How can a protein grip a surface that is partly greasy and partly charged? This site combines a beta strand with free backbone hydrogen-bonding groups, an exposed tryptophan and a helix with nonpolar patches, all bordered by glutamates and a lysine. A binder has to cover the nonpolar parts without leaving buried polar groups unpaired.

The target is a type II toxin-antitoxin system HicB family antitoxin from Cytophagales, or possibly one domain of it: MKQATYRVLLRKEPEGVYTAIVPSIPGCVTWGETIEEAIAMAREAAEGCLEVYAEKGIPIDDDSETFEYSINLPVAPLTDQAA

The binder is a nanobody, which starts from this sequence: EVQLQASGGGLVQAGGSLRLSCAASGRTFRIYLSAWFRQAPGKEREFVTAINSDTGITSYTDSVKGRFTISRDNAKNTVYLEMNSLKPEDTAVYYCATSHIYMTEFMESPALFQYWGQGTQVTVSS

The two are predicted to dock like this:
């Protein structure tokens, strides 16, 4: 069995849960109540989604050639009062 | 952890109707996918229908199109299957399944579903 690497992005939501996204697998989104749970759920979701894409013959590249970089930007406060 | 309770099965004559229910409890926040699968004796489990509760997109296997309708009551966390014009070929154990995975395509794949009910028997006599 060949090993593949996929990034998991976590976002803390206002409700106190974490949304988990696997960016290299289209549509692979789930959630968990803690970071640890969200990662476990993302693993399960990724396995299911990859099985689907394999069944459909759709190639999915892993993240072995992906590089991630974060930048910090100053941003203007929102001043719009449209409604 | 999501627990699913399927109900509404029974014995019905060909041409008849049934309504199946699948009630979800437990970790019901953000259940995106719900589906019905069925398994006849000696056959592989097969996809019947699915719905994405966020988008309302549905999918049906060809043999049930026009006869079966999936729907969801989000307030009750319950998924329904209305089955009309039933045929003996529809005889099977019907399983409901749900998932926190967000997908709008390929919803017929059982690999997308994380939680499964115990099933309810539907028997259609000729």
């Amino acid at each position: 069995m060949k090993q593949a690497t996929y990034r998991v992005l976590l976002r803390k939501e206002p409700e106190g849960v974490y949304t988990a996204i696997v960016p290299s697998i289209p549509g692979c989104v789930t959630w968990g109540e803690t970071i640890e749970e969200a990662i476990a759920m993302a693993r399960e979701a990724a396995e299911g989604c990859l099985e689907v894409y394999a069944e459909k013959g759709i190639p999915i590249d892993d993240d072995s050639e992906t590089f991630e970089y974060s930048i910090n930007l100053p941003v203007a406060p929102l001043t719009d009062q449209a409604a | 952890e999501v627990q699913l309770q399927a109900s509404g099965g029974g014995l019905v004559q060909a041409g008849g109707s049934l309504r199946l229910s699948c009630a979800a409890s437990g970790r019901t926040f953000r259940i995106y996918l719900s589906a019905w699968f069925r398994q006849a004796p000696g056959k592989e489990r097969e996809f019947v229908t699915a719905i994405n509760s966020d988008t309302g997109i549905t999918s049906y296997t060809d043999s049930v199109k026009g006869r079966f309708t999936i729907s969801r009551d989000n307030a009750k966390n319950t998924v329904y299957l209305e089955m009309n014009s039933l045929k003996p070929e529809d005889t099977a154990v019907y399983y409901c399944a749900t998932s926190h995975i967000y997908m709008t395509e390929f919803m017929e794949s059982p690999a997308l579903f994380q939680y499964w009910g115990q099933g309810t028997q539907v028997t259609v006599s000729s």

Residues are numbered sequentially along each chain, not by an antibody scheme. All structures and changes in binding described here come from computation, and none is confirmed by measurement. Each variant is made from, and compared with, the best design so far, called the parent sequence. Swaps are always in the binder, mostly in its recognition loops, CDR1, CDR2 and CDR3.

What happens on swapping Tyr102 to Leu? This CDR3 tyrosine rests against Val29 in the target's strand, and their backbones share a hydrogen bond. The swap is predicted to be tolerated, with no real gain, so the parent sequence stays. Leucine keeps both interactions, which suggests that an aliphatic side chain can cover the valine about as well as a ring.

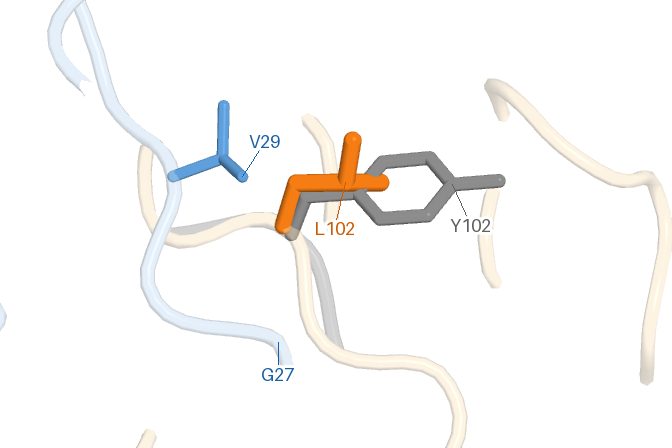
Tyr102 to Leu beside the target's Gly27 and Val29, with the old side chain in gray, the new one in orange and target residues in blue. These views use one predicted model apiece and draw its polar contacts as dashes; the text follows the consensus of the predictions, so the two can differ.

How does Tyr102 to Ser fare, with a small polar group replacing the ring that lies on the target's Val29? Predicted binding is essentially unchanged, and the swap is not kept. Serine holds the backbone bond but loses the packing, and the binder's Phe29 loses its backbone bond to the target's Trp31. In this setting, the main chain at position 102 seems to matter more than the side chain.

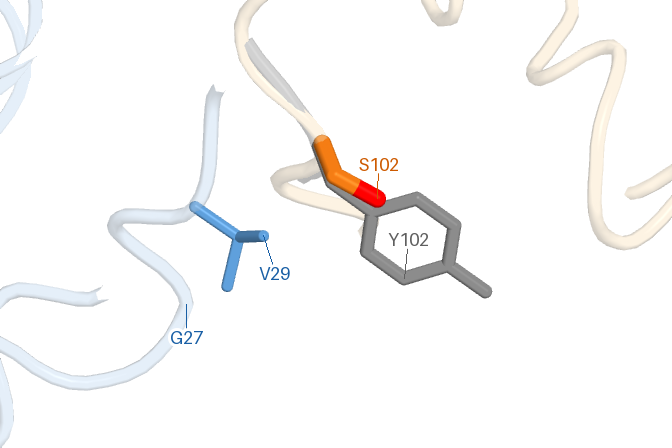
Tyr102 to Ser, with the target's Gly27 and Val29.

What do Ile101 to Val and Glu108 to Arg do together? In CDR3, Ile101 touches Ala45 on the target's helix, and Glu108 forms a salt bridge with the target's Lys56. The pair is computed to be unfavorable and is dropped. The binder can no longer be placed reliably on the target. Valine has less reach and arginine would put a positive charge near the lysine, but their effects cannot be separated.

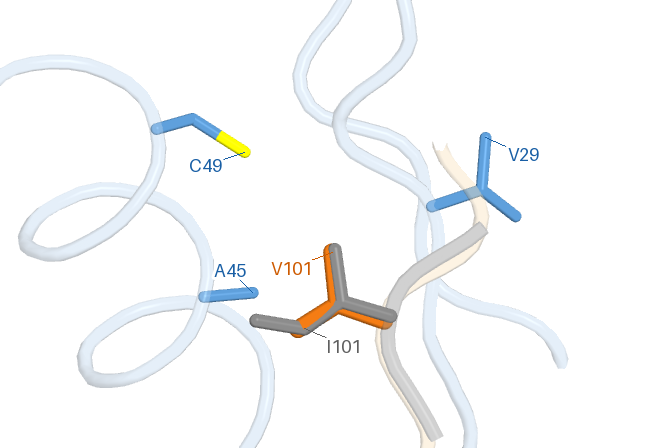
Ile101 to Val, with the target's Val29, Ala45 and Cys49.

What about Tyr32 to Met, at a CDR1 position with no consistent contact with the target? The modelled interaction gets stronger, and this variant becomes the parent sequence. Methionine makes no lasting contact either, so the contacts do not explain the gain. A slimmer, more flexible side chain may let the neighboring loops settle differently.

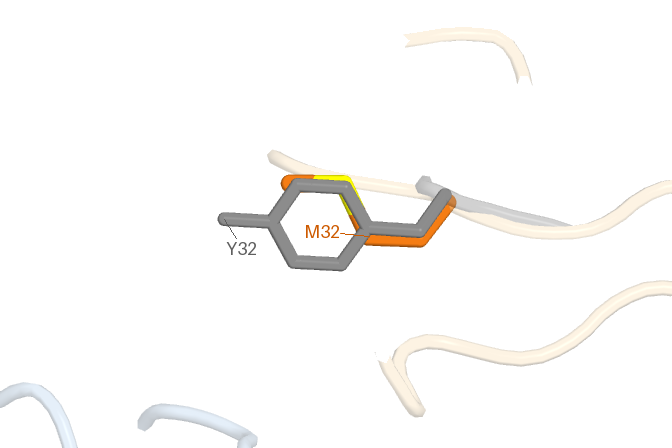
Tyr32 to Met, with no target residue near enough to be drawn.

What follows from Ser109 to Gly? This CDR3 serine lies against Val52 on the target's helix. Predicted binding is reduced, and serine stays. The model gives no dependable arrangement for the complex. Glycine removes the side chain and frees the backbone, which may unsettle the loop in this parent sequence.

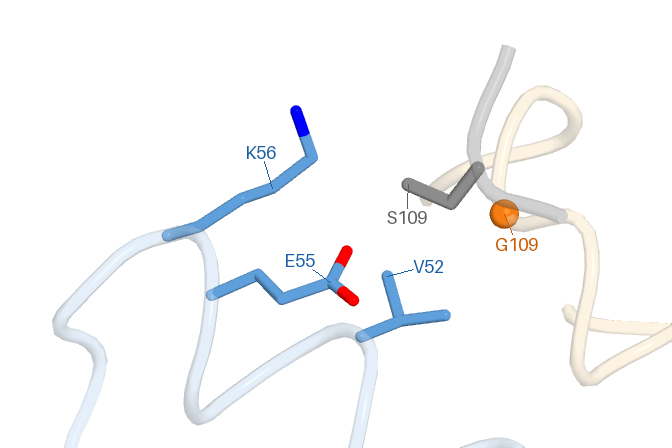
Ser109 to Gly, with the target's Val52, Glu55 and Lys56.

How does Glu108 to Gln compare, where an amide of similar size replaces the acid paired with the target's Lys56? The swap is predicted to be damaging and is discarded. The binder's position becomes uncertain. Glutamine can form hydrogen bonds but not a salt bridge, so the negative charge probably matters, as the earlier variant with arginine here also hints.

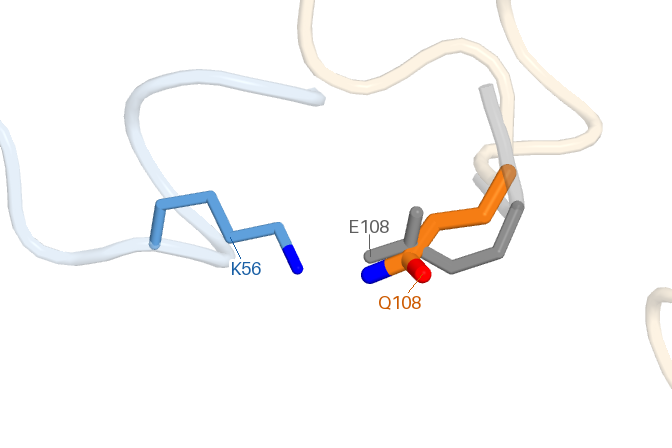
Glu108 to Gln, with the target's Lys56.

What does Tyr102 to Ser do now that the binder carries Met32? In this parent sequence, the tyrosine's only steady contact is its backbone bond to the target's Val29. The modelled interface deteriorates, so the swap is left behind. Serine only grazes the target's Gly27 and Val29, and the backbone bond is gone. Farther along CDR3, Phe106 loses the target's Tyr53 and Leu112 loses its Cys49. A larger residue may help hold the loop in place here, although the starting design managed without one.

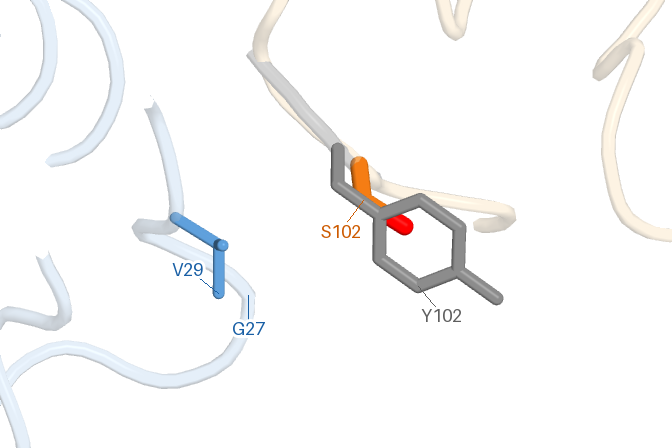
Tyr102 to Ser in the Met32 background, with the target's Gly27 and Val29.

What comes of combining Asp54 to Glu with Tyr102 to Leu? Asp54, in CDR2, has no regular partner on the target, while Tyr102 bonds to the backbone of the target's Val29. The combination is predicted to be advantageous, and both swaps enter the parent sequence.

Leu102 keeps the backbone bond, and Glu54 makes no steady contact. The binder's Met32 now meets the target's Val29 and Thr30. Around the target's Trp31, the binder's Arg30 gains a backbone hydrogen bond, while its Arg27, Phe29 and His100 lose hydrogen bonds. The loops appear to reseat on the strand. Neither swap can take the credit, since leucine was tried alone only before Met32 was present.

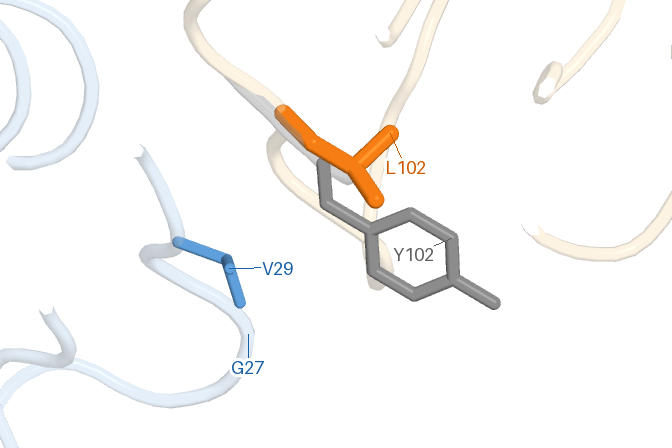
Tyr102 to Leu in the variant that also carries Glu54, with the target's Gly27 and Val29.

How do Arg30 to Gln and His100 to Ile behave as a pair? Arg30, in CDR1, hydrogen-bonds to the target's Thr19, lies against its Trp31 and makes a backbone bond to that residue. His100, in CDR3, also touches that tryptophan and has a backbone bond to the target's Thr30. The modelled interaction gets much weaker, and neither swap is kept.

The binder shifts. Gln30 now contacts the target's Glu37 and Met41, while Ile100 keeps the Thr30 bond but lies on the target's Met41, Glu44 and Ala45. Other contacts form along the helix, yet the binder's Arg27 comes off the tryptophan and its Phe29 leaves the target's Glu15 and Val17. The new helix contacts apparently cannot repay the loosened hold on the strands, though either swap could be responsible.

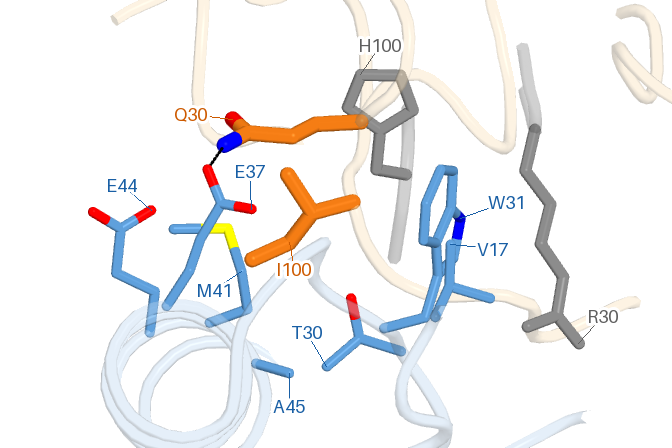
Arg30 to Gln and His100 to Ile, with the target's Val17, Thr30, Trp31, Glu37, Met41, Glu44 and Ala45.

What is the effect of Met103 to Ile? This CDR3 methionine sits against Cys49, Val52 and Tyr53 on the target's helix. The swap is computed to be strongly unfavorable, so methionine remains. No well-defined complex emerges. Both residues are nonpolar, which points to shape: isoleucine branches near the backbone and probably cannot reach in as the longer, flexible methionine does.

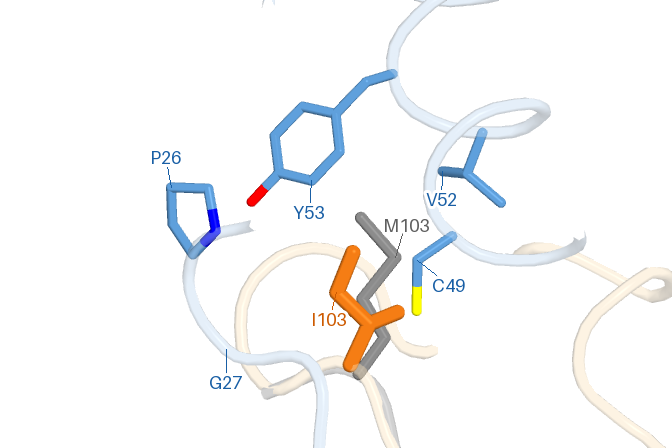
Met103 to Ile, with the target's Pro26, Gly27, Cys49, Val52 and Tyr53.

What happens with Arg30 to His, at the position that engages the target's Thr19 and Trp31? Predicted binding is sharply reduced, and the parent sequence stands. The model cannot settle on where the binder sits. Histidine is shorter and mostly uncharged, so it may be unable to lie along the tryptophan and still reach the threonine.

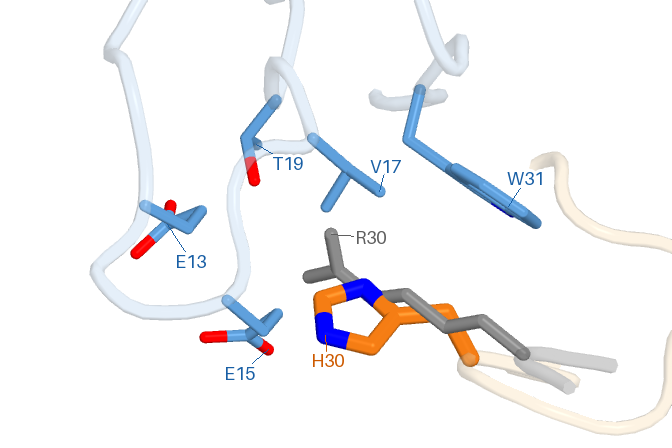
Arg30 to His, with the target's Glu13, Glu15, Val17, Thr19 and Trp31.

How does Ser109 to Gly fare with Glu54 and Leu102 in the binder? The serine still rests on the target's Val52. The modelled interface improves, and Gly109 joins the parent sequence. Glycine hardly brushes the valine, but the binder's Leu112 regains its contact with the target's Cys49. Extra room or backbone freedom may let CDR3 fit the helix more closely. The same swap was predicted to be damaging earlier, so its effect seems to depend on the surrounding sequence.

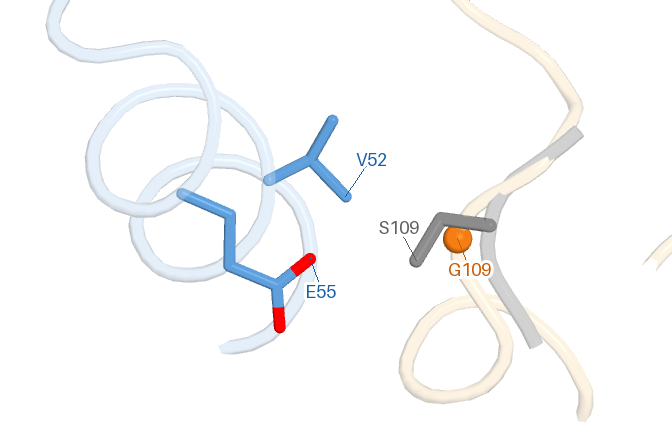
Ser109 to Gly in the Glu54 and Leu102 background, with the target's Val52 and Glu55.

What about Phe113 to Tyr, which adds a hydroxyl to a CDR3 ring with no steady hold on the target? The swap is predicted to be tolerated but brings no clear benefit, and is not adopted. Tyrosine also finds no regular partner, which probably explains the neutral result.

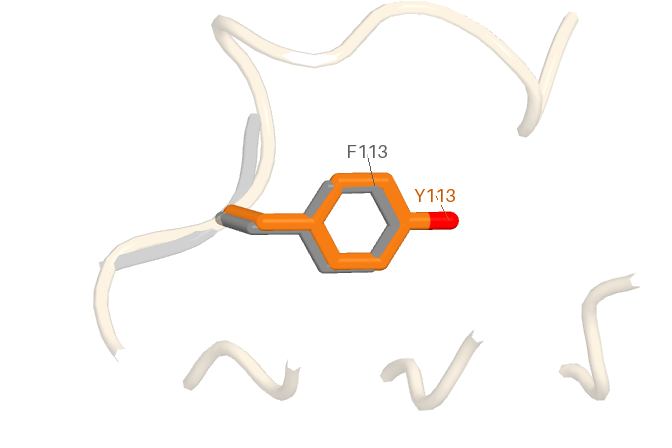
Phe113 to Tyr, with no target residue close enough to show.

What do Leu102 to Tyr and Glu108 to Gln do in combination? Leu102 bonds to the backbone of the target's Val29, and Glu108 pairs with the target's Lys56. The modelled interface deteriorates severely, and both swaps are rejected. The binder has no trustworthy placement. The lost charge is a likely contributor, given the earlier result for glutamine alone, but the restored tyrosine may also fit this parent sequence poorly.

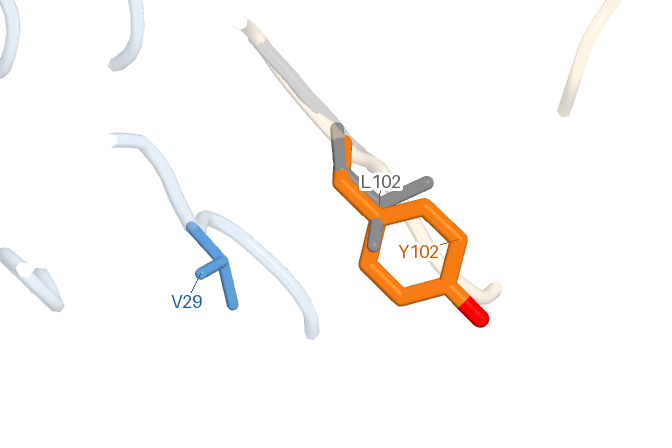
Leu102 to Tyr, with the target's Val29.

How does Ile57 to Thr work alongside Phe113 to Tyr? Neither the CDR2 isoleucine nor the CDR3 phenylalanine consistently touches the target. Predicted binding is about unchanged, and the parent sequence is retained. The new residues also form no lasting contacts, so a little added polarity at these positions seems to matter little.

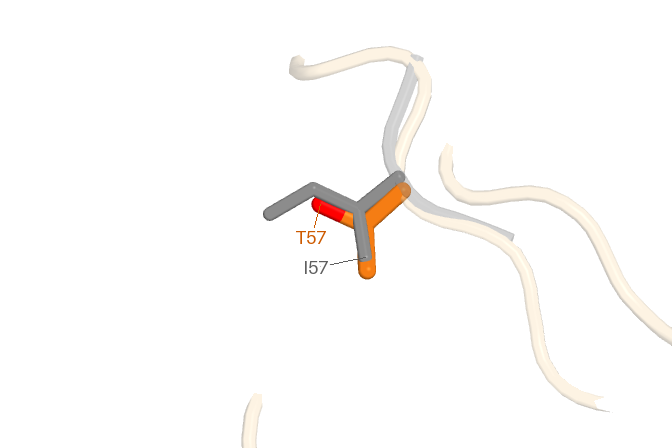
Ile57 to Thr, with no target residue within drawing range.

What results from Arg30 to Met, a long, uncharged replacement for the residue that holds the target's Thr19 and Trp31? The swap is predicted to be highly damaging and is not kept. The binder's location is again unresolved. Methionine offers length but cannot donate a side-chain hydrogen bond. Taken with histidine and glutamine, this suggests that the position needs arginine's combination of reach, hydrogen bonding and positive charge, in an area bordered by the target's Glu13 and Glu15.

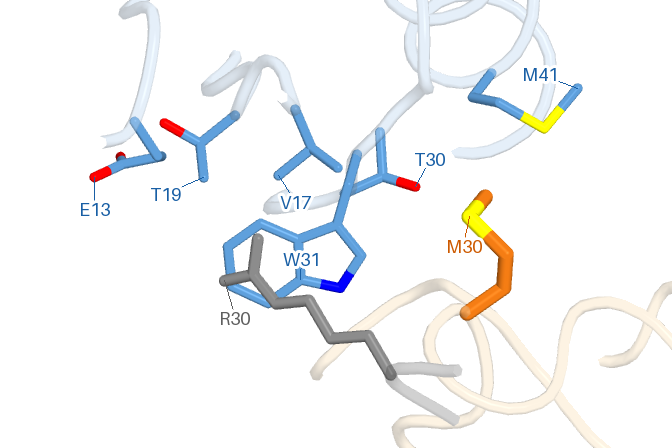
Arg30 to Met, with the target's Glu13, Val17, Thr19, Thr30, Trp31 and Met41.

The best design overall carries Tyr32 to Met, Asp54 to Glu, Tyr102 to Leu and Ser109 to Gly. Its predicted binding is greatly improved over the start, although the modelled interface is only moderately certain.

Its sequence is: EVQLQASGGGLVQAGGSLRLSCAASGRTFRIMLSAWFRQAPGKEREFVTAINSETGITSYTDSVKGRFTISRDNAKNTVYLEMNSLKPEDTAVYYCATSHILMTEFMEGPALFQYWGQGTQVTVSS

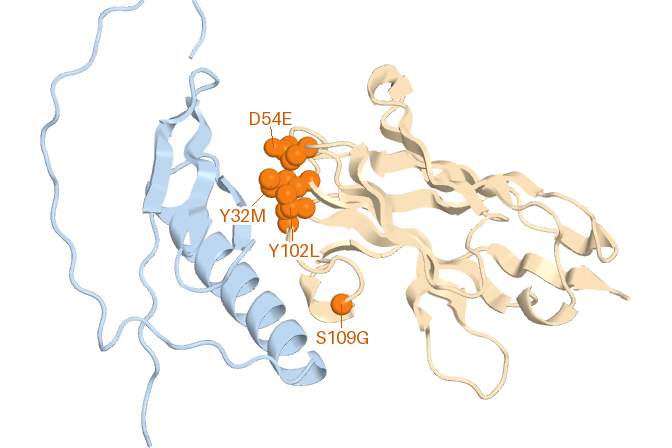
The final complex, with the target in pale blue, the binder in pale orange and the side chains that differ from the start as orange spheres.

What, then, does this target want from a binder? On the strand, the predictions favor surrounding the target's Trp31 with the binder's Arg27, Phe29, Arg30, Met32 and His100. Arginine at 30 outperforms every alternative tried, while Arg27, which is never varied, pairs with the target's Glu33 and Glu37. The CDR3 backbone at positions 100, 102 and 104 bonds to the target's Thr30, Val29 and Gly27, and leucine is a suitable side chain at 102.

On the helix, the predictions favor nonpolar cover from the binder's Ile101, Met103, Phe106 and Leu112, with a long, unbranched side chain at 103 and an acid at 108 facing the target's Lys56. They argue against replacing Arg30, branching at 103, or removing or reversing the charge at 108. Glycine at 109 is favored only once Glu54 and Leu102 are present, and serine at 102 is unfavorable in the Met32 background, so small residues in this loop need to be reassessed whenever the rest of the binder changes.